Side-chain replacements in a minibinder against a nitrous oxide reduction protein

The target was the nitrous oxide reduction protein from Bacillales.

Target sequence: MKQLHVAFIAACAIFLGACSNDTYEPREIQAETDICAICNMSITHVDYAAQSVLKNGDTIVFDDMGCLMAYREEHGDENIGASYIRDFESNAWLNIQDASYVYDSEHWTPMNYGVLAFANEEAAQAFIDETSGELLAYTDLTTFNWGVHEH

Starting binder sequence: QFSPEEKNEFLEKLTEFVIEKMEGVDPSDEEQVKEFNKEILKRMKEVFGDDASEMRKAALKLWSMVRKKAPDNPKIQILQQRFQDYIDEELNN

The two are predicted to dock like this:
């Protein structure tokens, strides 16, 4: 009777250990402490920030979506596990490949790229209807000219 | 508490105020810009509250409306940037 219960508990413990490997969780970005990997300046607008979690578990942070995309263009993505951008509406972390985007050169962003991220196309389109801009998917951003916006 | 429609109507009226006041503002005069920003932020707080993220969202909508109504005004880009900086200073993002 008691020996059977002990064996059952041990089997459950084994399954718990197998579930945690390959997650690339985003971390909080610390204003005035974290340094953007592209511009080499402290991040001051954390609600626009982006990050890449590397396969080794280290994190690279960026001022905005434009800086993240410039980094990926320069260094490739072989060592990147996942990348995240703040949702403009809710401030939640979005995986960059699942987000919807609004581009307008007149939308304010910290590095003047004019790209804002949204949880879905419906939210992005609602924002466009109230303001302005072009609806983009992540794949549209990979062909974008990130080097043309000057400060 | 304000509905989405009431917030949009407020922004449309505030747009007219901003366009009128912009005419008298010298963007290189820090005191004039600060007073201009203070007047706008005070009005926006009455409708949108004092959360920095919500205020930046509302400010982006405001300045988009200003651009639509005054598309050739050379002051818009710099005054919008200064207003975003002012939100950061006042609401502690």
């Amino acid at each position: 009777m008691k020996q059977l219960h002990v064996a059952f508990i041990a089997a459950c413990a084994i399954f718990l250990g197998a579930c945690s490997n390959d997650t690339y969780e985003p971390r909080e970005i610390q204003a005035e402490t974290d340094i953007c990997a592209i511009c080499n300046m402290s991040i001051t607008h954390v609600d626009y920030a982006a990050q890449s979690v590397l396969k080794n578990g280290d994190t690279i942070v960026f001022d905005d979506m434009g800086c993240l995309m410039a980094y990926r263009e320069e260094h490739g993505d072989e060592n990147i596990g996942a990348s995240y951008i703040r949702d403009f509406e809710s401030n939640a972390w979005l995986n960059i490949q699942d987000a919807s985007y609004v581009y307008d050169s007149e939308h304010w962003t910290p590095m003047n790229y004019g790209v804002l991220a949204f949880a879905n196309e419906e939210a992005a389109q609602a924002f466009i209807d109230e303001t302005s801009g072009e609806l983009l998917a992540y794949t549209d951003l990979t062909t974008f000219n990130w080097g043309v916006h000057e400060h | 508490q304000f509905s989405p429609e009431e917030k949009n109507e407020f922004l449309e009226k505030l747009t007219e105020f901003v366009i009128e006041k912009m005419e008298g503002v010298d963007p290189s005069d820090e005191e004039q810009v600060k007073e201009f920003n203070k007047e706008i932020l005070k009005r926006m707080k009455e409708v949108f509250g004092d959360d920095a993220s919500e205020m930046r969202k509302a400010a982006l909508k405001l300045w988009s409306m200003v651009r639509k109504k005054a598309p050739d005004n050379p002051k818009i880009q710099i005054l919008q940037q200064r207003f975003q900086d002012y939100i950061d200073e006042e609401l502690n993002n």

All structures and outcomes described here were predicted by computation, and none was verified by measurement.

1. Lys68Arg, in helix 3 of the binder, left predicted affinity essentially unchanged. The lysine had hydrogen-bonded to the backbone of target Thr131, and the arginine reached the backbone of Glu130 as well. A guanidinium group can donate hydrogen bonds to neighbouring carbonyls at once, but the added bond brought no evident benefit here. The starting design remained the template, the design on which the next replacement was made.

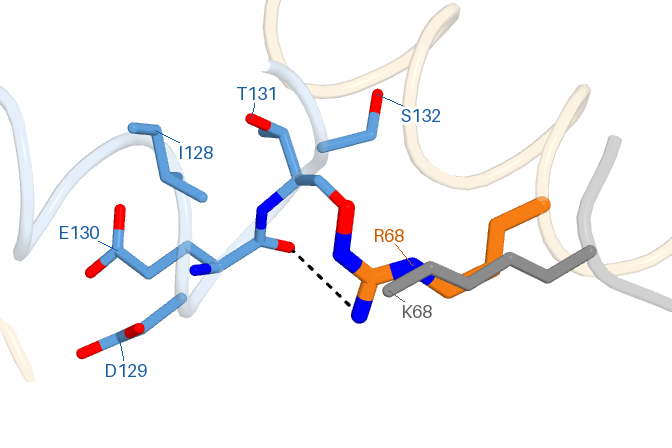
Lys68Arg, with the old side chain in gray, the new one in orange and target residues Ile128 through Ser132 in blue. In every panel, a dashed line is a polar contact in that particular model; the description keeps to bonds found in a majority of the models.

2. Asn93Leu changed the binder's last residue, in its terminal loop, and the variant ranked lower. The asparagine had made no consistent contact with the target, and with leucine the binder could not be placed reliably. An exposed hydrophobic side chain may be a poor way to end this chain, but the contacts did not explain the result. Asn93 stayed.

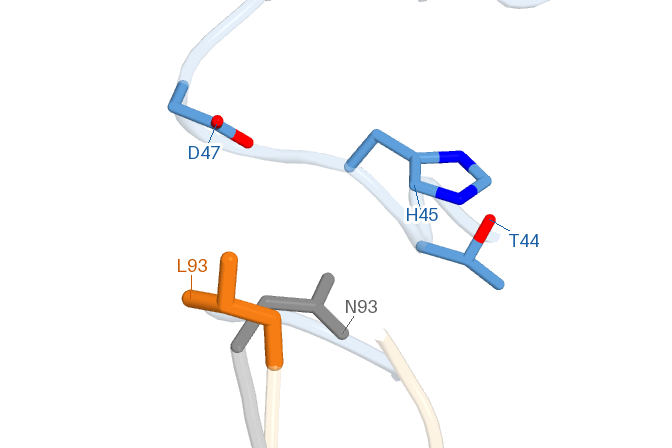
Asn93Leu, with the variant laid onto the template's pose and target Thr44, His45 and Asp47 drawn.

3. Lys61Pro, within helix 3, was strongly disfavored by the calculation. Binder Lys61 had formed a salt bridge with target Glu130, whereas the proline variant had no dependable binding arrangement. Proline removes the charge, and it also lacks the backbone NH that a helix needs for its internal hydrogen bonds. Either effect could have contributed, and this replacement could not separate them. The lysine was kept.

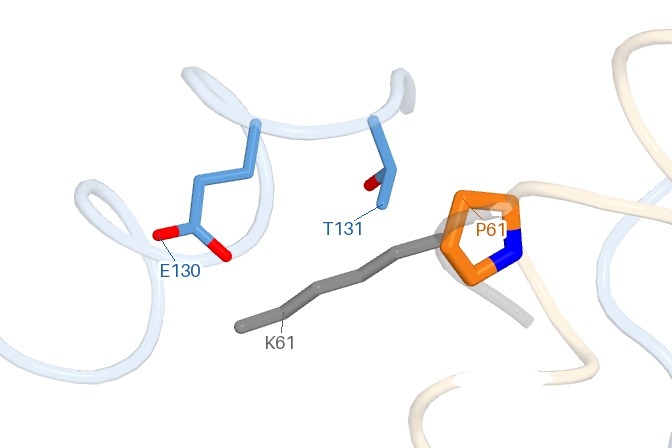
Lys61Pro beside target Glu130 and Thr131.

4. With Arg67Lys, also in helix 3, the binder was predicted to bind worse. The arginine had rested against target Glu106, hydrogen-bonding to its backbone and forming a salt bridge with its side chain. Lysine preserved the charge, yet the modelled complex became uncertain. This suggested that the reach or the flat, branched tip of arginine mattered too, and the replacement was dropped.

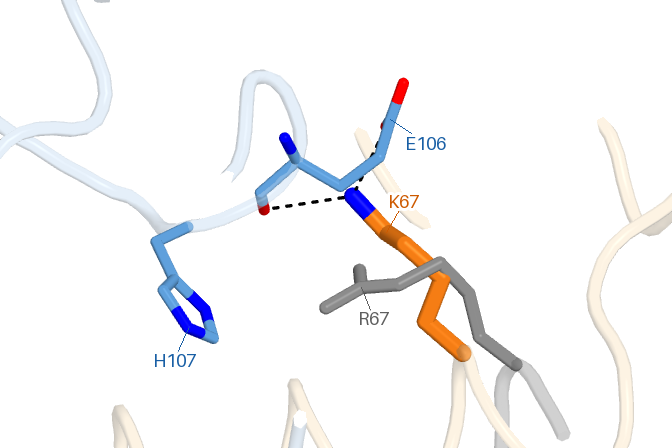
Arg67Lys with target Glu106 and His107.

5. The modelled interface deteriorated with Ser53Ala, earlier in helix 3. Binder Ser53 had only grazed target Asp47, but without its hydroxyl the binder's position was poorly defined. A small polar group may suit the neighbourhood of that carboxylate better than a methyl does, although so faint a contact was thin evidence. The template retained serine.

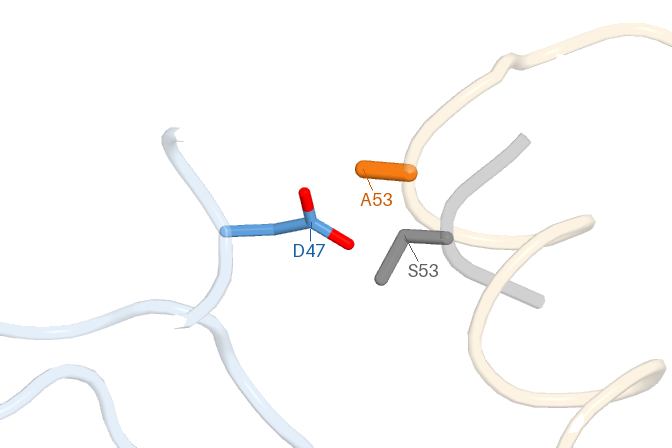
Ser53Ala next to target Asp47.

6. Leu60Phe put an aromatic ring in the middle of helix 3, and predicted affinity decreased. The leucine had nestled against target Phe88, His107 and Phe127. Adding a ring to such an aromatic patch can look attractive, but no convincing complex emerged. Phenylalanine was probably too bulky or too rigid for the space available, and it was not carried forward.

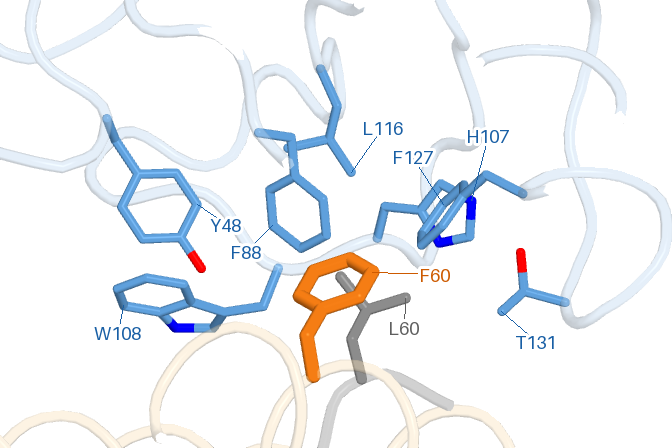
Leu60Phe among target residues including Phe88, His107, Trp108 and Phe127.

7. Gln84Glu, in helix 4 of the binder, ranked below the template and was discarded. The glutamine had lain against target Trp108, while the glutamate variant gave no trustworthy placement. Because the two side chains have almost the same shape, charge was the likely cause. A carboxylate is costly to strip of water, and lying against an indole ring would offer it little in return.

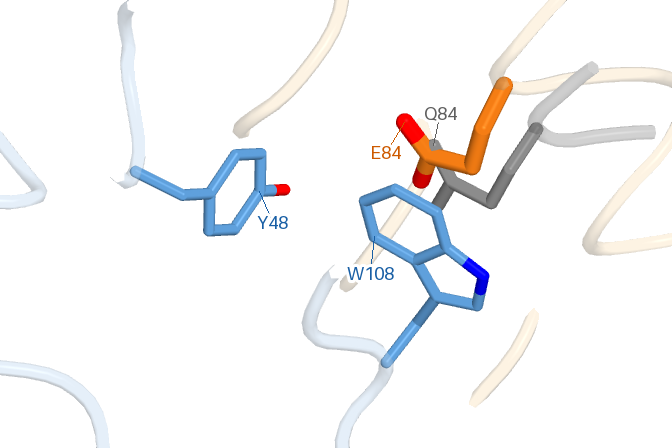
Gln84Glu near target Tyr48 and Trp108.

8. With Leu60Val in helix 3, predicted affinity increased. Where leucine had touched target Phe88, His107 and Phe127, the shorter valine touched only Phe88, and binder Gln81 also stopped packing against target Trp108. Having fewer contacts was therefore no obstacle to a higher rank. Taken with the phenylalanine result, this suggested that a compact hydrophobic residue let the helix sit more comfortably against the aromatic patch. This variant became the template.

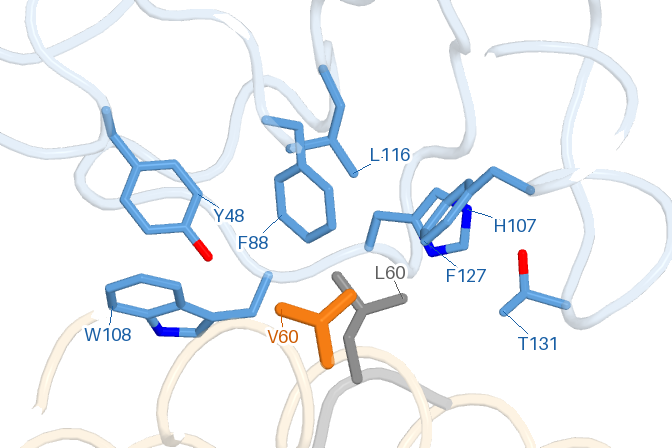
Leu60Val among target residues including Phe88, His107, Trp108 and Phe127.

9. Lys57Gln, about one helical turn before binder Val60, was predicted to bind far worse. In the template, Lys57 lay along target Phe88 and hydrogen-bonded to the backbone of Phe88 and Glu89. With glutamine, the prediction failed to settle on a binding geometry. Glutamine can also donate hydrogen bonds, but it is shorter and neutral, so it may have lacked the reach or the charge suited to this target loop. It was rejected.

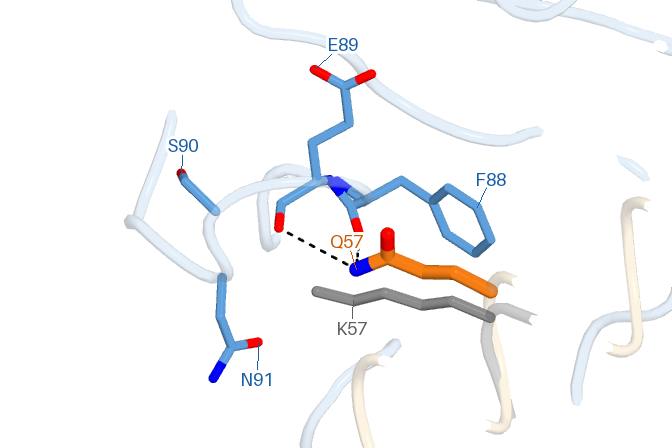
Lys57Gln alongside target Phe88, Glu89, Ser90 and Asn91.

10. Lys57Arg kept the positive charge at the same binder position and ranked lower than the template. The arginine still leaned on target Phe88 and bonded to its backbone, but the hydrogen bond to the Glu89 backbone was gone. Charge alone was apparently insufficient, perhaps because the broad guanidinium fitted the loop's carbonyls less neatly than lysine's small ammonium group. Lys57 remained.

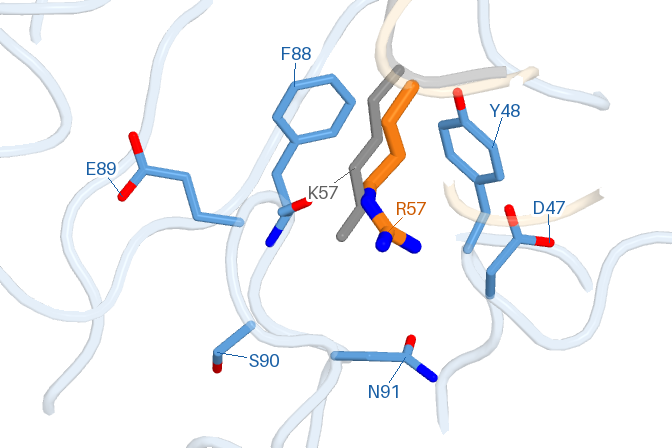
Lys57Arg with target Asp47, Tyr48 and Phe88 through Asn91.

11. The calculation disfavored Lys57Met, and the template was unchanged. Methionine resembles the long, flexible stem of lysine and could in principle cover target Phe88, but it cannot donate the hydrogen bonds that lysine made to the target backbone. The complex was too uncertain for its contacts to be read. Together, the replacements at position 57 implied that both the slender stem and the charged tip of lysine were useful.

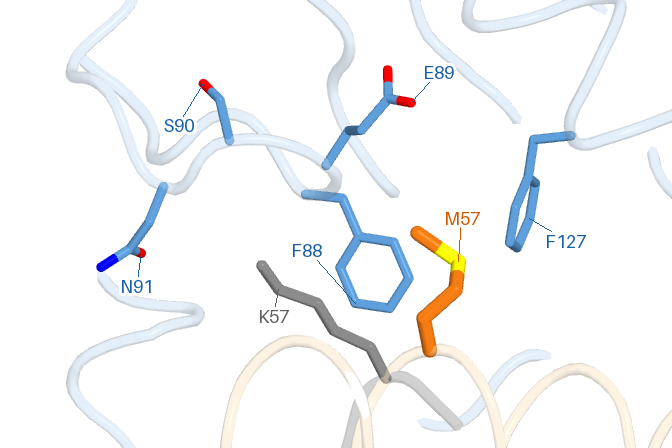
Lys57Met with target Phe88 through Asn91 and Phe127.

12. Ser64Ala removed a hydroxyl from helix 3, and the modelled interface improved greatly. Alanine sat against target Thr131, as serine had. Elsewhere, binder Gln80 gained a hydrogen bond to the backbone of target Glu106, while binder Arg67 lost its salt bridge to that glutamate and binder Lys68 ceased packing against Thr131. Alanine favors a helix more than serine does and has no polar group to satisfy when covered, which may have allowed better seating. The contacts alone did not account for the size of the gain. The new template carried Leu60Val+Ser64Ala.

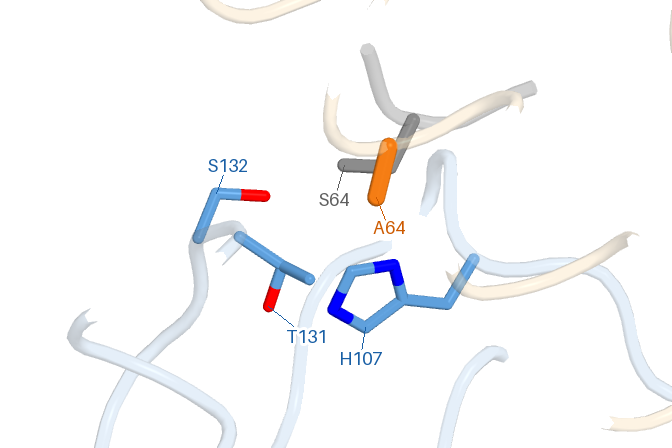
Ser64Ala beside target His107, Thr131 and Ser132.

13. Glu12Lys reversed a charge in helix 1 of the binder and ranked about level with the template. Neither residue had any lasting contact with the target. The position presumably lay too far from the binding face for its charge to matter much, and Glu12 was left in place.

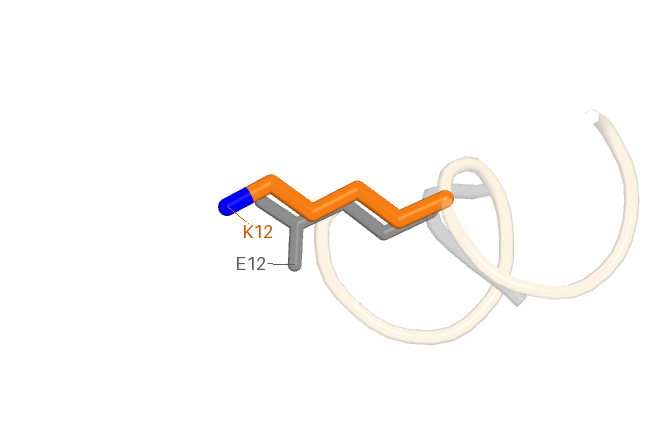
Glu12Lys, with no target residue close enough to be drawn.

14. Gln81Asn shortened an amide side chain in helix 4, with no appreciable change in predicted affinity. The glutamine had hydrogen-bonded to target Trp108, which the asparagine only brushed. Meanwhile, binder Arg67 regained its salt bridge with target Glu106, and binder Gln77 came to rest against the same glutamate. Those gains may have offset the loss, or the original bond may have contributed little. The template kept Gln81.

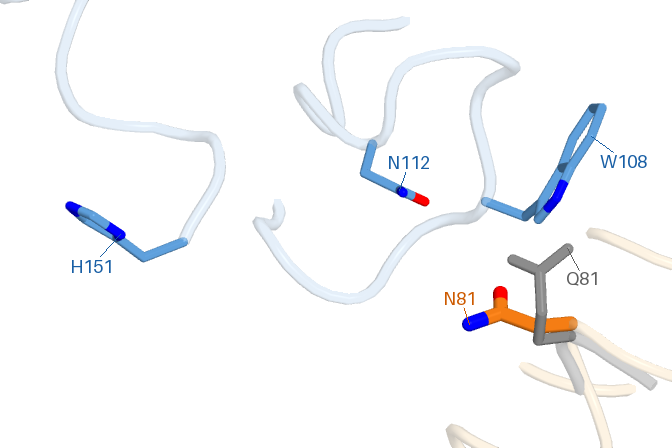
Gln81Asn with target Trp108, Asn112 and His151.

15. Ala59Gly, in helix 3, was neither favored nor disfavored by the calculation. Although it adjoined binder Val60, position 59 did not steadily engage the target with either residue. Glycine usually makes a helix less stable, but any such cost did not show in the ranking. The replacement was not adopted.

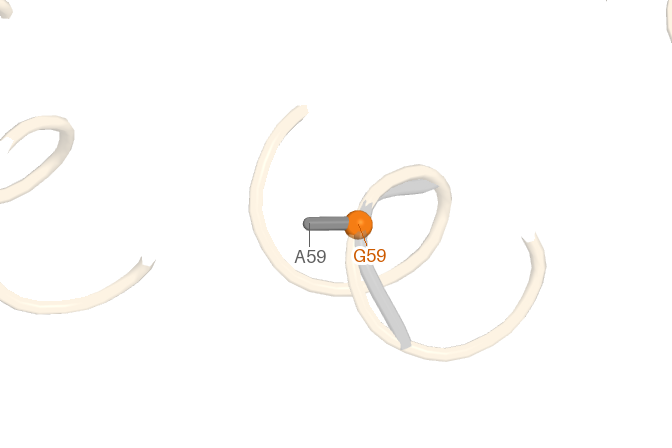
Ala59Gly, with no target residue near enough to appear.

16. Predicted affinity decreased sharply with Arg56Tyr in helix 3. The arginine had formed a salt bridge with target Asp47 while lying against His45 and Trp108, and tyrosine retained only the His45 contact. Binder Gln80 also lost its bond to the target Glu106 backbone, although binder Lys68 regained contact with target Thr131. A neutral, rigid ring probably could not replace a side chain that combined charge pairing with packing. Arg56 was retained.

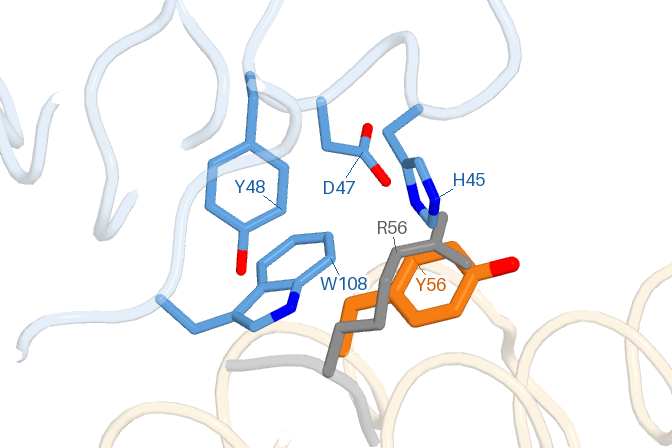
Arg56Tyr among target His45, Asp47, Tyr48 and Trp108.

17. Val60His, in the middle of helix 3, was predicted to bind worse. In this template the valine contacted target Phe88 and Trp108. Histidine kept those neighbours, added Tyr48 and Phe127, and hydrogen-bonded to Tyr48, but the binder shifted on the target. Binder Arg56 and Lys57 picked up new contacts, while binder Ser53 lost its hydrogen bond and packing with target Asp47, and Arg56 came away from target His45. As inferred for phenylalanine, a ring here seemed to demand too much room, so Val60 stayed.

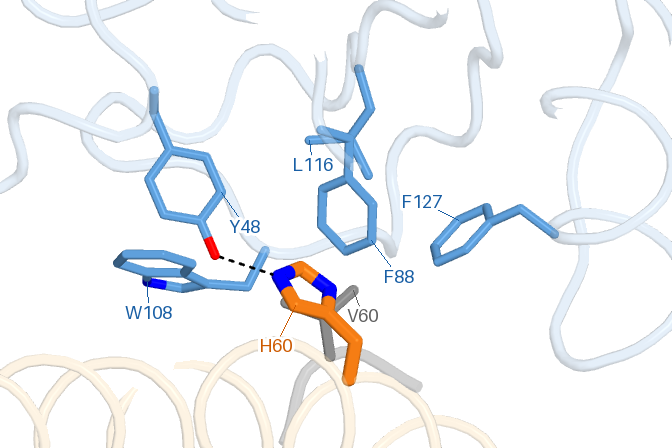
Val60His among target Tyr48, Phe88, Trp108, Leu116 and Phe127.

18. Arg67Lys, now made on the Leu60Val+Ser64Ala template, ranked lower and was set aside. Here the arginine packed against target Glu106 and hydrogen-bonded to its backbone and to target His107. Lysine kept only the packing. Since this template had no salt bridge at position 67 to lose, arginine's hydrogen bonding was the likelier reason for its advantage in both backgrounds.

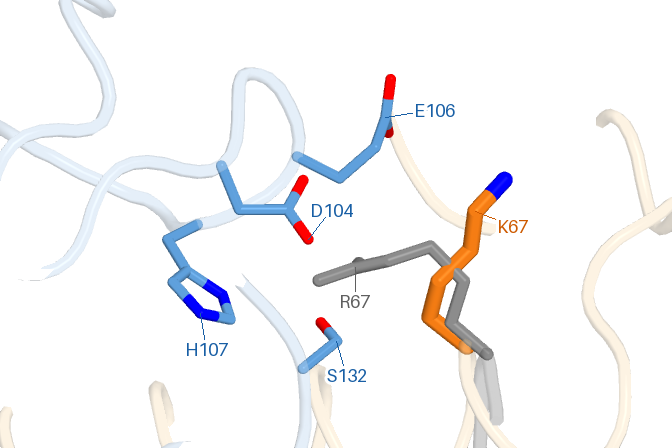
Arg67Lys with target Asp104, Glu106, His107 and Ser132.

The best design overall was Leu60Val+Ser64Ala, which ranked far higher than the start and had a confidently modelled interface.

Final binder sequence: QFSPEEKNEFLEKLTEFVIEKMEGVDPSDEEQVKEFNKEILKRMKEVFGDDASEMRKAAVKLWAMVRKKAPDNPKIQILQQRFQDYIDEELNN

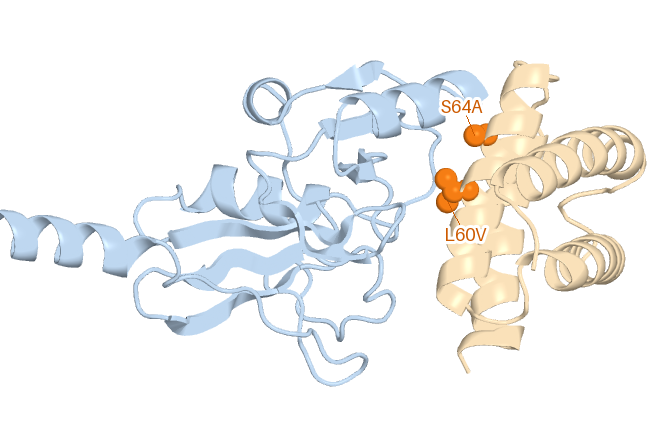
The whole final complex, with the target in pale blue, the binder in pale orange and the changed side chains, Val60 and Ala64, as orange spheres.

The predictions favored a binder whose helix 3 presented small, nonpolar side chains at the centre of the interface: valine at 60 against target Phe88 and Trp108, and alanine at 64 against target Thr131. Around them, they favored particular basic residues. These were Arg56 paired with target Asp47, Lys57 along target Phe88 and its backbone, and Arg67 bonded to target Glu106 and His107. Binder Lys61 paired with target Glu130, though it was compared only with proline, and serine was preferred to alanine at 53, beside target Asp47.

Helix 4 completed the modelled interface, with binder Gln80, Gln81 and Gln84 around target Trp108 and binder Asp88 on target His45. Binder positions 12, 59, 68 and 81 tolerated the one replacement tried at each. The predictions argued against rings at 56 or 60, proline at 61, a negative charge at 84, a neutral side chain at 57 and leucine at the C terminus. They also disfavored treating lysine and arginine as interchangeable at 57 and 67, where the shape of the hydrogen-bonding group appeared to matter along with its charge.